# Design review: a minibinder for an archaeal HDIG domain

The target is an HDIG domain-containing protein from Candidatus Helarchaeota archaeon, and the starting design is a helical minibinder of 82 residues.

Target: MKKAEALTLLEELGLPEHIIQHSIAVSEKAMEIAKQIQAAGHPIDLETVEIGALLHDIGRIKERGIPHAAAGGRILREHGLPEVIARIAETHSLNAFHPGSIEEKIVCYADKIIKGTQEMSVDDRFDIWMRRYGKSQLLISAKANVLKIEKELSELLTDG

Starting design: MSRRERRRVRRLFRRALARFARRQGGEVDEEHFRFLARRLRGDPALQAKLAAMMRAGASDSELADEVQAFLIEQDIEYLQLQ

Modelled complex:
């Protein structure tokens, strides 16, 4: 699938414009990271990163209150997208945060450091949530997982 | 779920919503709270997980933590849709 086809799919399915813009911002950041890691000598499937990031929030076309990560995985499989892309969408929620592949980790990380279309640190992103909800075990565990991924990606950039 | 388990779950939901309301104060309007309550009471996966946790001997504290995690995720999704 090409970038233009992915954007057309989101528009045809009625994804809200601010979610499309968020997905574009996440894709741009994920591709920046992926290209740096690839330049450092690590194999990266750039198409999977780009398309997976663009489509990661597709589950937000469902009625409010449905977990969008799981819905996204189902929608992508129903539209014939590769399993690797459907898995990116279904593994990015805080409660089900379990990316496995390097491409999944890149997209999930990029998603956590982009609020709307604005980049911020992992610490700042989770401070926003923790001020609203307190230091819940969900947020503590999710932050630790994202920081672990950040360290893993940073180490790939220096191992080249 | 048994009638006893459903009653326990209803108490957990009531307490979780009350705690959430106290923490959020005036930042959550009536439509917002109705959304959270609807999601909490109407999610089959959450109910199945709580039932499994109760059958495995989970404490009220462990069950309350699970409900709180669900509410946080639903609130984050609600705010993102705005």
């Amino acid at each position: 699938m090409k970038k233009a086809e992915a954007l057309t799919l989101l528009e045809e399915l009625g994804l809200p414009e601010h979610i499309i813009q968020h997905s574009i911002a996440v894709s741009e950041k994920a591709m920046e990271i992926a290209k740096q890691i690839q330049a450092a000598g690590h194999p990266i499937d750039l198409e999977t990163v780009e398309i997976g990031a663009l489509l990661h929030d597709i589950g937000r076309i469902k009625e409010r209150g449905i977990p969008h990560a799981a819905a996204g995985g189902r929608i992508l499989r129903e539209h014939g997208l590769p399993e690797v892309i459907a898995r990116i969408a279904e593994t990015h929620s805080l409660n089900a945060f379990h990316p496995g592949s390097i491409e999944e980790k890149i997209v999930c990380y990029a998603d956590k450091i982009i609020k709307g279309t604005q980049e911020m640190s992992v610490d700042d992103r989770f401070d926003i949530w923790m001020r609203r909800y307190g230091k819940s075990q969900l947020l503590i565990s999710a932050k630790a997982n994202v920081l672990k991924i950040e360290k893993e990606l940073s180490e790939l950039l220096t191992d080249g | 779920m048994s009638r006893r388990e459903r009653r326990r779950v209803r108490r957990l939901f009531r307490r979780a919503l009350a705690r959430f309301a106290r923490r959020q104060g005036g930042e959550v309007d009536e439509e917002h709270f109705r959304f959270l309550a609807r999601r909490l009471r109407g999610d089959p996966a959450l109910q199945a997980k709580l039932a499994a946790m109760m059958r495995a001997g989970a404490s009220d504290s462990e069950l309350a933590d699970e409900v709180q995690a669900f509410l946080i995720e639903q609130d984050i999704e609600y705010l993102q849709l705005q």

All structures and binding effects here are computed, not measured, and may be mistaken.

The binder meets the target mainly through helix 4. Its Ala69, Ile72, Ile76 and Leu79 lie along a patch formed by target Trp129, Arg132, Tyr133 and Leu138, where binder Asp75 makes a salt bridge to Arg132. Binder Glu73, Glu77 and Gln80 hydrogen-bond to target Leu94 and Asn95, His68, and Arg60, respectively. Helix 1 adds Phe20, Arg23 and Gln24 around target Arg132 and Tyr133, while helix 2 rests on the target loop at Arg64 and Gly65.

Each candidate is made from, and compared with, the best design so far, called the template.

## I72R and Q82L

With I72R and Q82L, predicted binding is far weaker. The model finds no reliable placement for the candidate. Binder Ile72 sits against target Tyr133 and Leu138, a nonpolar site that probably suits a charged arginine badly, while Gln82 only grazes target His18.

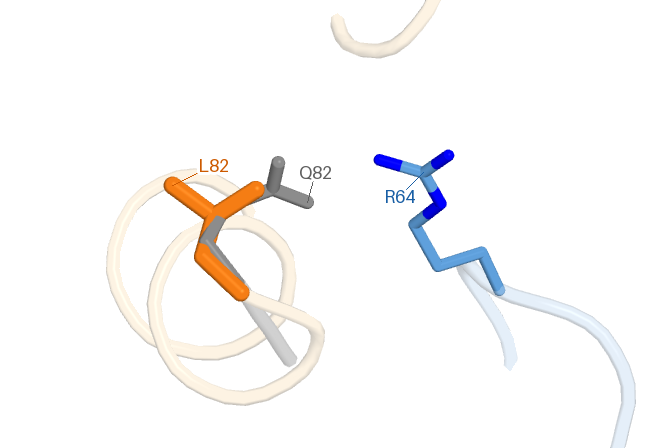
Q82L near target Arg64, with the candidate laid onto the template's pose; old side chains are gray, new ones orange and target residues blue. Each close-up shows one of several predicted models, with close polar atoms joined by dashes; the discussion ignores those that don't recur across predictions.

## R23Q, Q24L, D75H and L81M

R23Q, Q24L, D75H and L81M make a much poorer predicted binder. Its position on the target is uncertain. Binder Arg23, Gln24 and Asp75 all hydrogen-bond within the target's Arg131 to Tyr133 stretch, so this network is altered from several sides at once. Leu81 has little contact to lose.

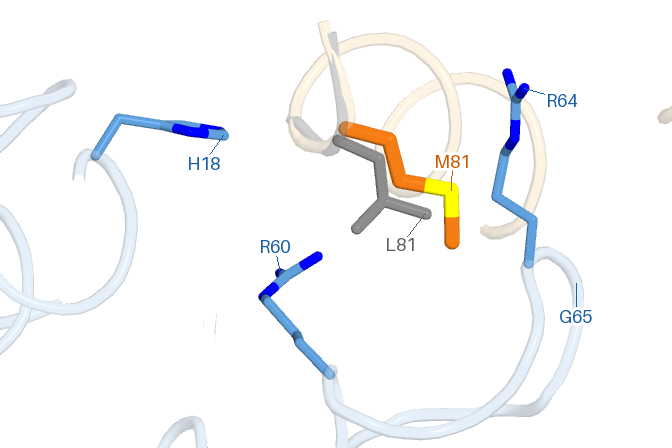
L81M near target His18, Arg60, Arg64 and Gly65, with the candidate laid onto the template's pose.

## D43N and E73V

The pair D43N and E73V is expected to help. In helix 4, Val73 gives up glutamate's hydrogen bonds to the backbone of target Leu94 and Asn95, but still touches Asn95 and reaches Leu138. A small nonpolar group may be easier to bury here than a carboxylate. Position 43 only brushes target Pro67 either way. Both substitutions enter the template.

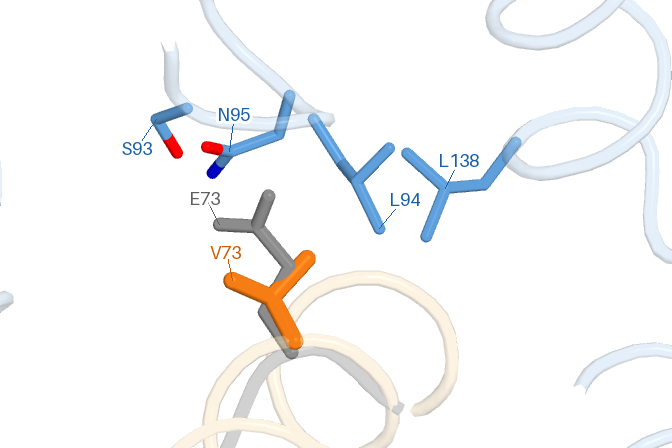
E73V beside target Ser93, Leu94, Asn95 and Leu138.

## R39E and D75H

Together, R39E and D75H are predicted to be very damaging. Binder His75 keeps the hydrogen bond to target Tyr133 but loses the salt bridge to Arg132. The binder shifts, and position 39 in helix 2 moves from target Gly65 and Ile66 to Pro67 and His68. Binder Ile72 also leaves target Leu138.

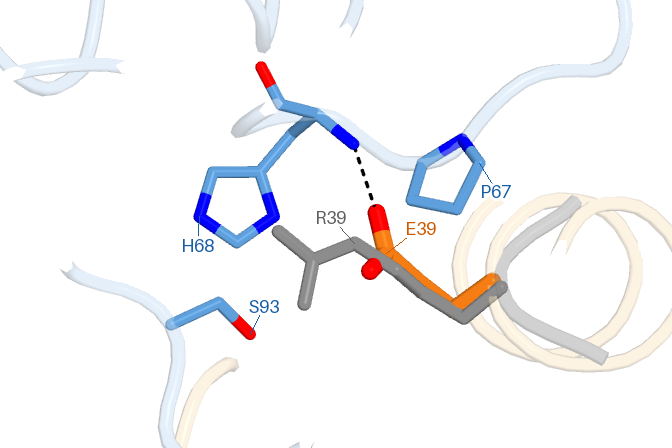
R39E near target Pro67, His68 and Ser93, with the template laid onto the new pose.

## R39E, D65E, Q80A and L81M

Predicted binding is stronger with R39E, D65E, Q80A and L81M. Binder Glu39 now forms a salt bridge with target Arg64, and the flexible Met81 extends from target Arg60 to Pro16 and Ile19. Ala80 drops the side-chain bond to Arg60 but keeps its backbone bond to target His18, while binder Glu65 makes no lasting contact.

All four are carried forward, with the credit undivided. Since R39E appears here too, the preceding loss more likely involves D75H.

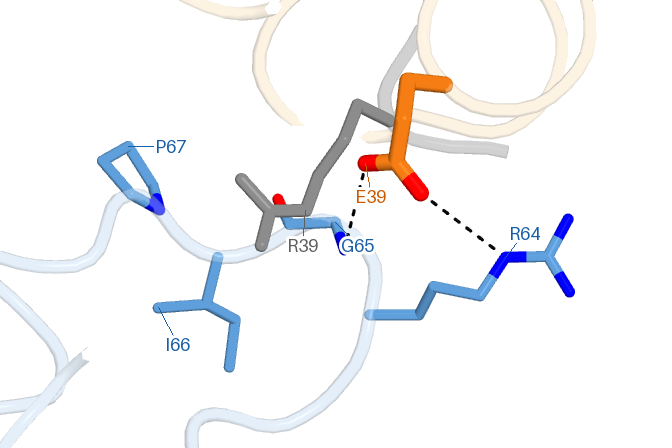
R39E beside target Arg64, Gly65, Ile66 and Pro67.

## R23D and M81G

R23D with M81G is expected to hurt badly. In helix 1, the short, acidic Asp23 loses arginine's hydrogen bonds to the backbone of target Arg131 and Arg132. Binder Gly81 has no side chain to cover target Pro16, Ile19 and Arg60. Support thus falls away at both ends of the interface.

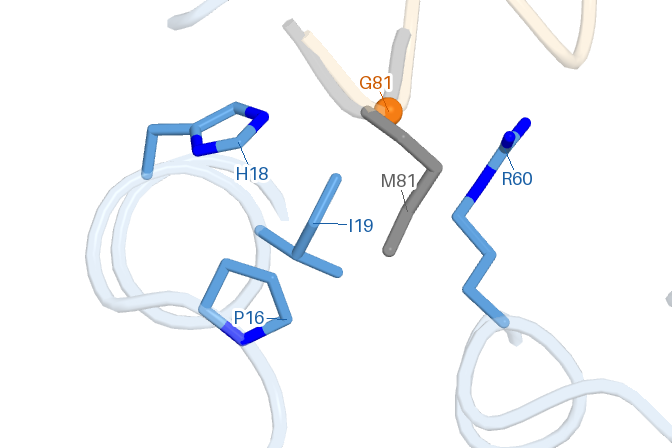
M81G beside target Pro16, His18, Ile19 and Arg60.

## D75Q and E77R

The candidate with D75Q and E77R is a far poorer predicted binder. No dependable complex emerges. In the template, these helix 4 acids pair with target Arg132 and Lys62, respectively. Neutralizing one and reversing the other probably suits this basic surface poorly.

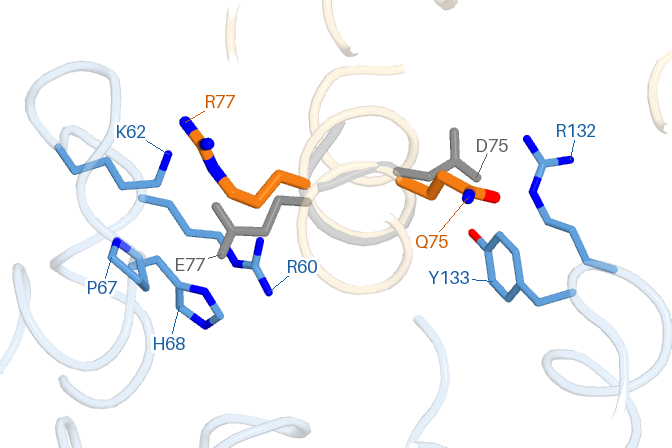
E77R and D75Q near target Arg60, Lys62, His68, Arg132 and Tyr133, with the candidate laid onto the template's pose.

## R38Q, A69L, I72A and Q82K

Combining R38Q, A69L, I72A and Q82K leaves predicted binding much weaker. The docking is unresolved, so explanations are tentative. Binder Ala69 and Ile72 both touch target Leu138, and enlarging one while shrinking the other may spoil the fit. Any relief from removing binder Arg38's charge beside target Arg64 does not compensate.

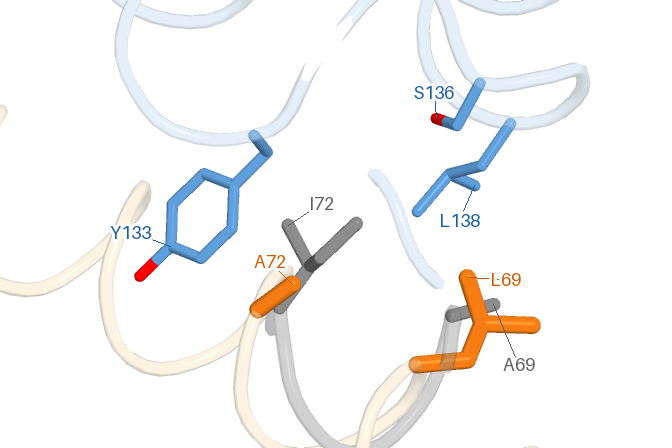
I72A and A69L beside target Tyr133, Ser136 and Leu138.

## E39Q, V73E, D75H and E77D

The set E39Q, V73E, D75H and E77D is predicted to be highly damaging. Binder Gln39 and His75 lose the salt bridges to target Arg64 and Arg132, and the shorter Asp77 trades target Lys62 for Arg60. Binder Glu73 hydrogen-bonds to target Ser93 and Leu94, but these added bonds do not rescue the candidate.

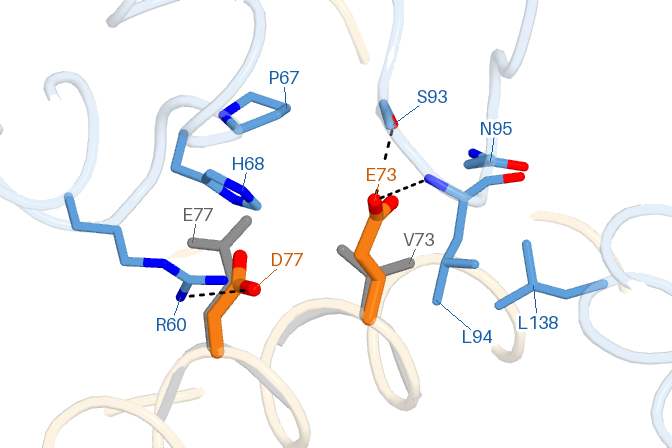
E77D and V73E near target Arg60, His68, Ser93, Leu94 and Asn95.

## F20H, R23K, I76V and A80I

F20H, R23K, I76V and A80I are expected to hurt greatly. The model cannot settle on a binding position. Binder Phe20, Arg23 and Ile76 all press on target Tyr133, so its surroundings change substantially. Lysine keeps arginine's charge but offers fewer hydrogen-bond donors, and valine may fall short of target Trp129.

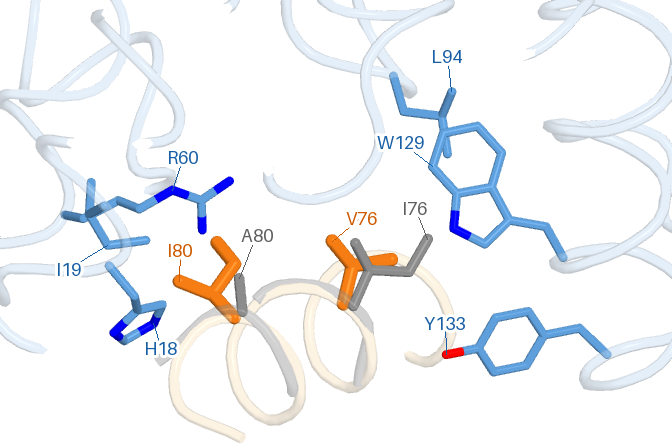
A80I and I76V near target His18, Arg60, Trp129 and Tyr133, with the candidate laid onto the template's pose.

## V73I, D75H, I76M and E77D

V73I, D75H, I76M and E77D yield a poorer predicted binder. Nonpolar contact grows as binder Ile73 reaches target Leu138 and Met76 reaches Leu94, and Asp77 pairs with target Arg60. However, binder His75 lacks the Arg132 salt bridge and Arg23 loses its bonds to the target backbone, losses that appear to outweigh the extra packing.

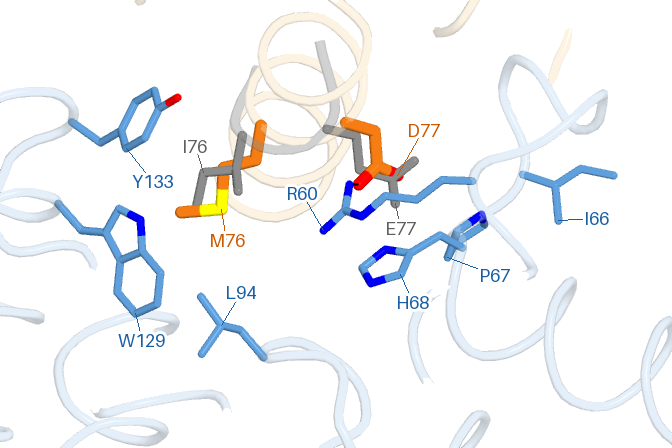
E77D and I76M near target Arg60, His68, Leu94, Trp129 and Tyr133.

## D75N and L79F

Predicted binding is far weaker with D75N and L79F. The resulting complex is too uncertain to read. Both helix 4 positions face target Arg132 in the template. Asparagine keeps aspartate's size without its charge, and phenylalanine adds bulk, so either could be responsible.

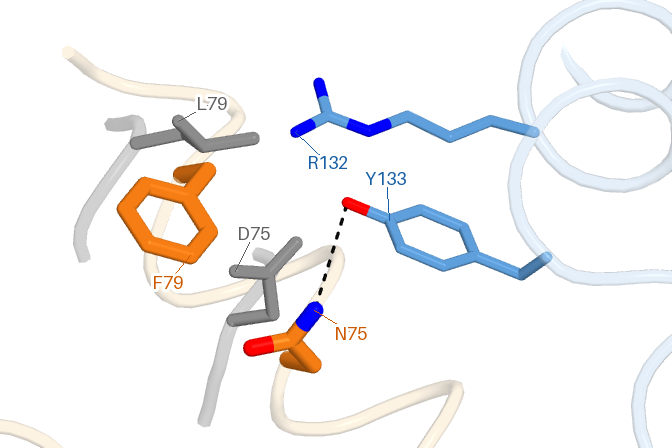
D75N and L79F beside target Arg132 and Tyr133.

## R38Y and I72V

R38Y plus I72V is predicted to be severely damaging. Binder Tyr38 loses hold of target Arg64, while Val72 still touches target Tyr133 and Leu138. Binder Arg23's bonds to the target backbone and Glu39's salt bridge also disappear. The local changes alone do not readily explain so large a loss.

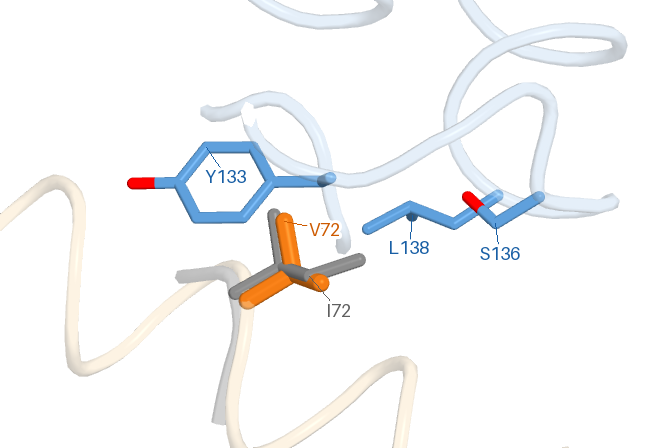
I72V beside target Tyr133, Ser136 and Leu138.

## Q24L and D75H

With Q24L and D75H, the candidate is a much poorer predicted binder. Binder Leu24 cannot make glutamine's hydrogen bonds to target Arg132, and His75 makes no salt bridge to it. The binder slides, with helix 2 gaining contact at target Arg60 and His68 while helix 1 loosens. This suggests that the grip on Arg132 helps set the binder's orientation.

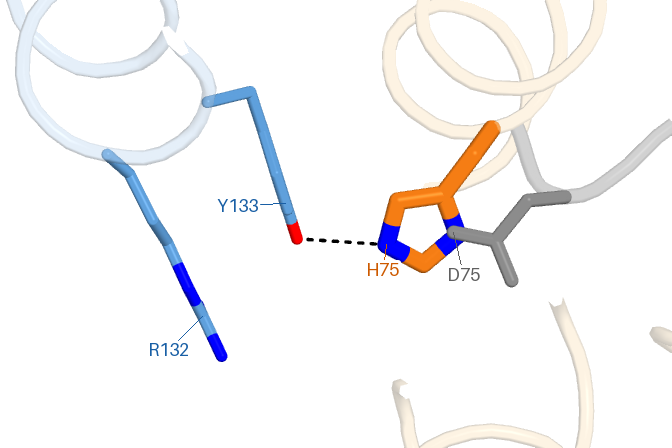
D75H beside target Arg132 and Tyr133.

## Q68W and E77N

Q68W and E77N are predicted to be advantageous. In helix 4, Gln68 scarcely reaches the target, whereas Trp68 lies against target Tyr133 and hydrogen-bonds to its backbone, plausibly making up for the contact that binder Phe20 loses there. Binder Asn77 gives up the salt bridge to target Lys62 but keeps a hydrogen bond to target His68. The template takes both substitutions, whose separate effects are unknown.

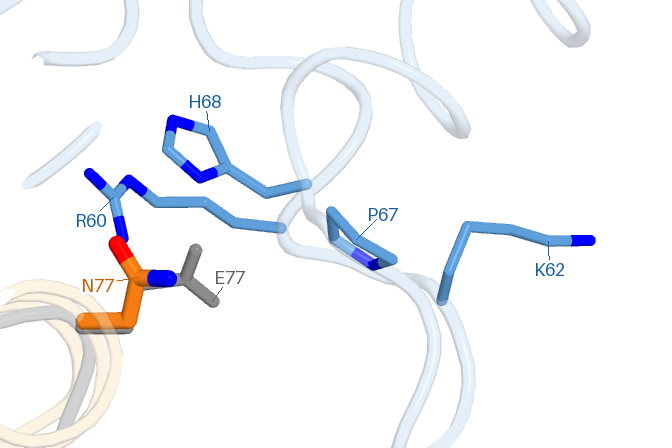
E77N beside target Arg60, Lys62, Pro67 and His68.

## H32L, A69S, D75H and N77D

The combination of H32L, A69S, D75H and N77D is expected to hurt. Binder Ser69 stays on target Leu138, and position 32 has little contact before or after. Binder Asp77 swaps the bond to target His68 for a salt bridge to Arg60. The likelier cost lies at target Arg132, which loses its salt bridge and a hydrogen bond from binder Gln24.

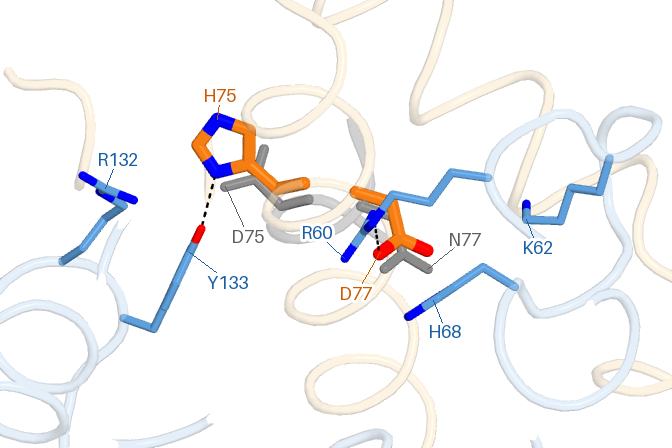
D75H and N77D near target Arg60, Lys62, His68, Arg132 and Tyr133.

## L79D and M81W

L79D and M81W give weaker predicted binding. Binder Trp81 spreads across target Pro16, Ile19, Arg60 and Arg64, but Asp79 abandons leucine's contact with target Arg132 and forms no salt bridge in its place. Position 79 may serve best as nonpolar cover for that arginine, though a cost from the bulky tryptophan cannot be excluded.

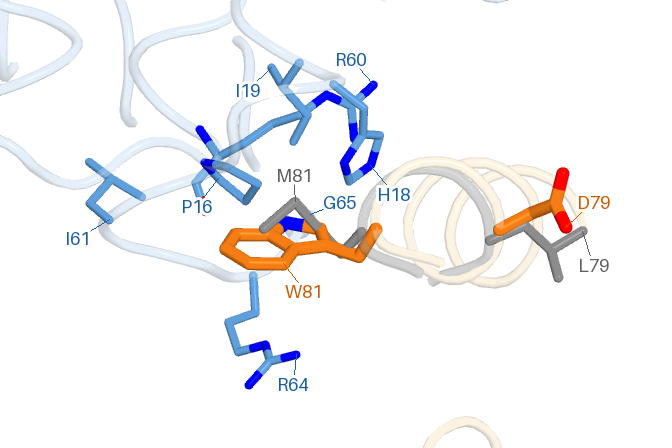
M81W and L79D, shown with target Pro16, His18, Ile19, Arg60 and Arg64.

## D75W, I76Y, N77H and Q82H

D75W, I76Y, N77H and Q82H are predicted to be strongly damaging. The candidate has no well-defined place on the target. Consecutive rings in the middle of helix 4 probably crowd the surface around target Trp129, Tyr133 and His68, and the acid facing Arg132 is gone.

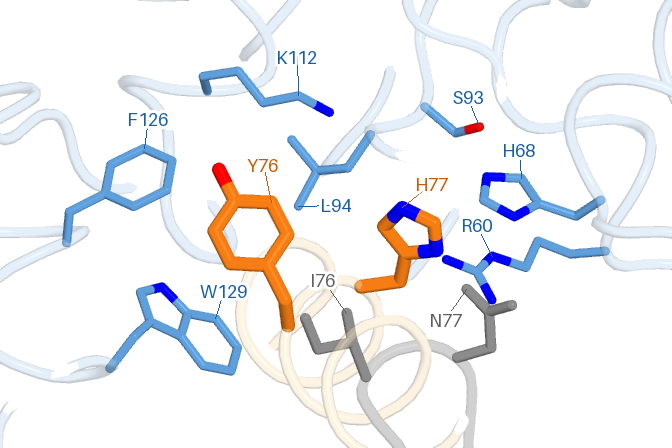
I76Y and N77H near target Arg60, His68, Leu94, Phe126 and Trp129.

## The resulting design

The best design is the template from the Q68W and E77N step, which also carries R39E, D43N, D65E, E73V, Q80A and L81M. It is a far better predicted binder than the starting design, and its interface is modelled with confidence.

Final design: MSRRERRRVRRLFRRALARFARRQGGEVDEEHFRFLARELRGNPALQAKLAAMMRAGASDSELAEEVWAFLIVQDINYLAMQ

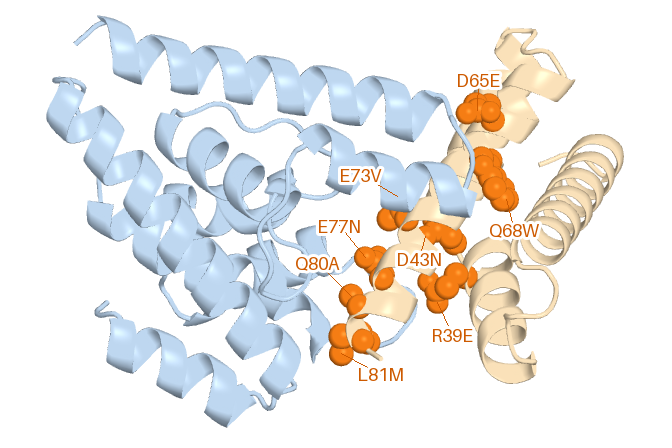
The whole final complex, with the target pale blue, the binder pale orange and side chains that differ from the start as orange spheres.

## What the target wants

The predictions favor a close grip on target Arg132 and Tyr133. Binder Asp75 supplies the negative charge, Arg23 and Gln24 supply hydrogen bonds to the target backbone, and Leu79 supplies nonpolar cover. Every candidate replacing one of these is a poorer predicted binder, although each also carries other substitutions.

Along helix 4, the preferred pattern is isoleucine at 72 and 76 against target Trp129, Tyr133 and Leu138, small nonpolar residues at 69 and 73, and a large aromatic at 68. Toward the end of that helix, the model favors a hydrogen-bonding residue such as Asn77 for target His68, a compact Ala80, and a flexible hydrophobe such as Met81 over target Pro16 and Arg60. Binder Glu39 suits the target loop at Arg64 and Gly65, though its salt bridge does not persist in the final design.

The predictions argue against removing the charge at binder position 75, shrinking or charging 72, crowding 75 to 77 with rings, or stripping the side chain from 81. Extra contacts elsewhere do not make up for a loosened hold on target Arg132 in any candidate that loses the Asp75 salt bridge.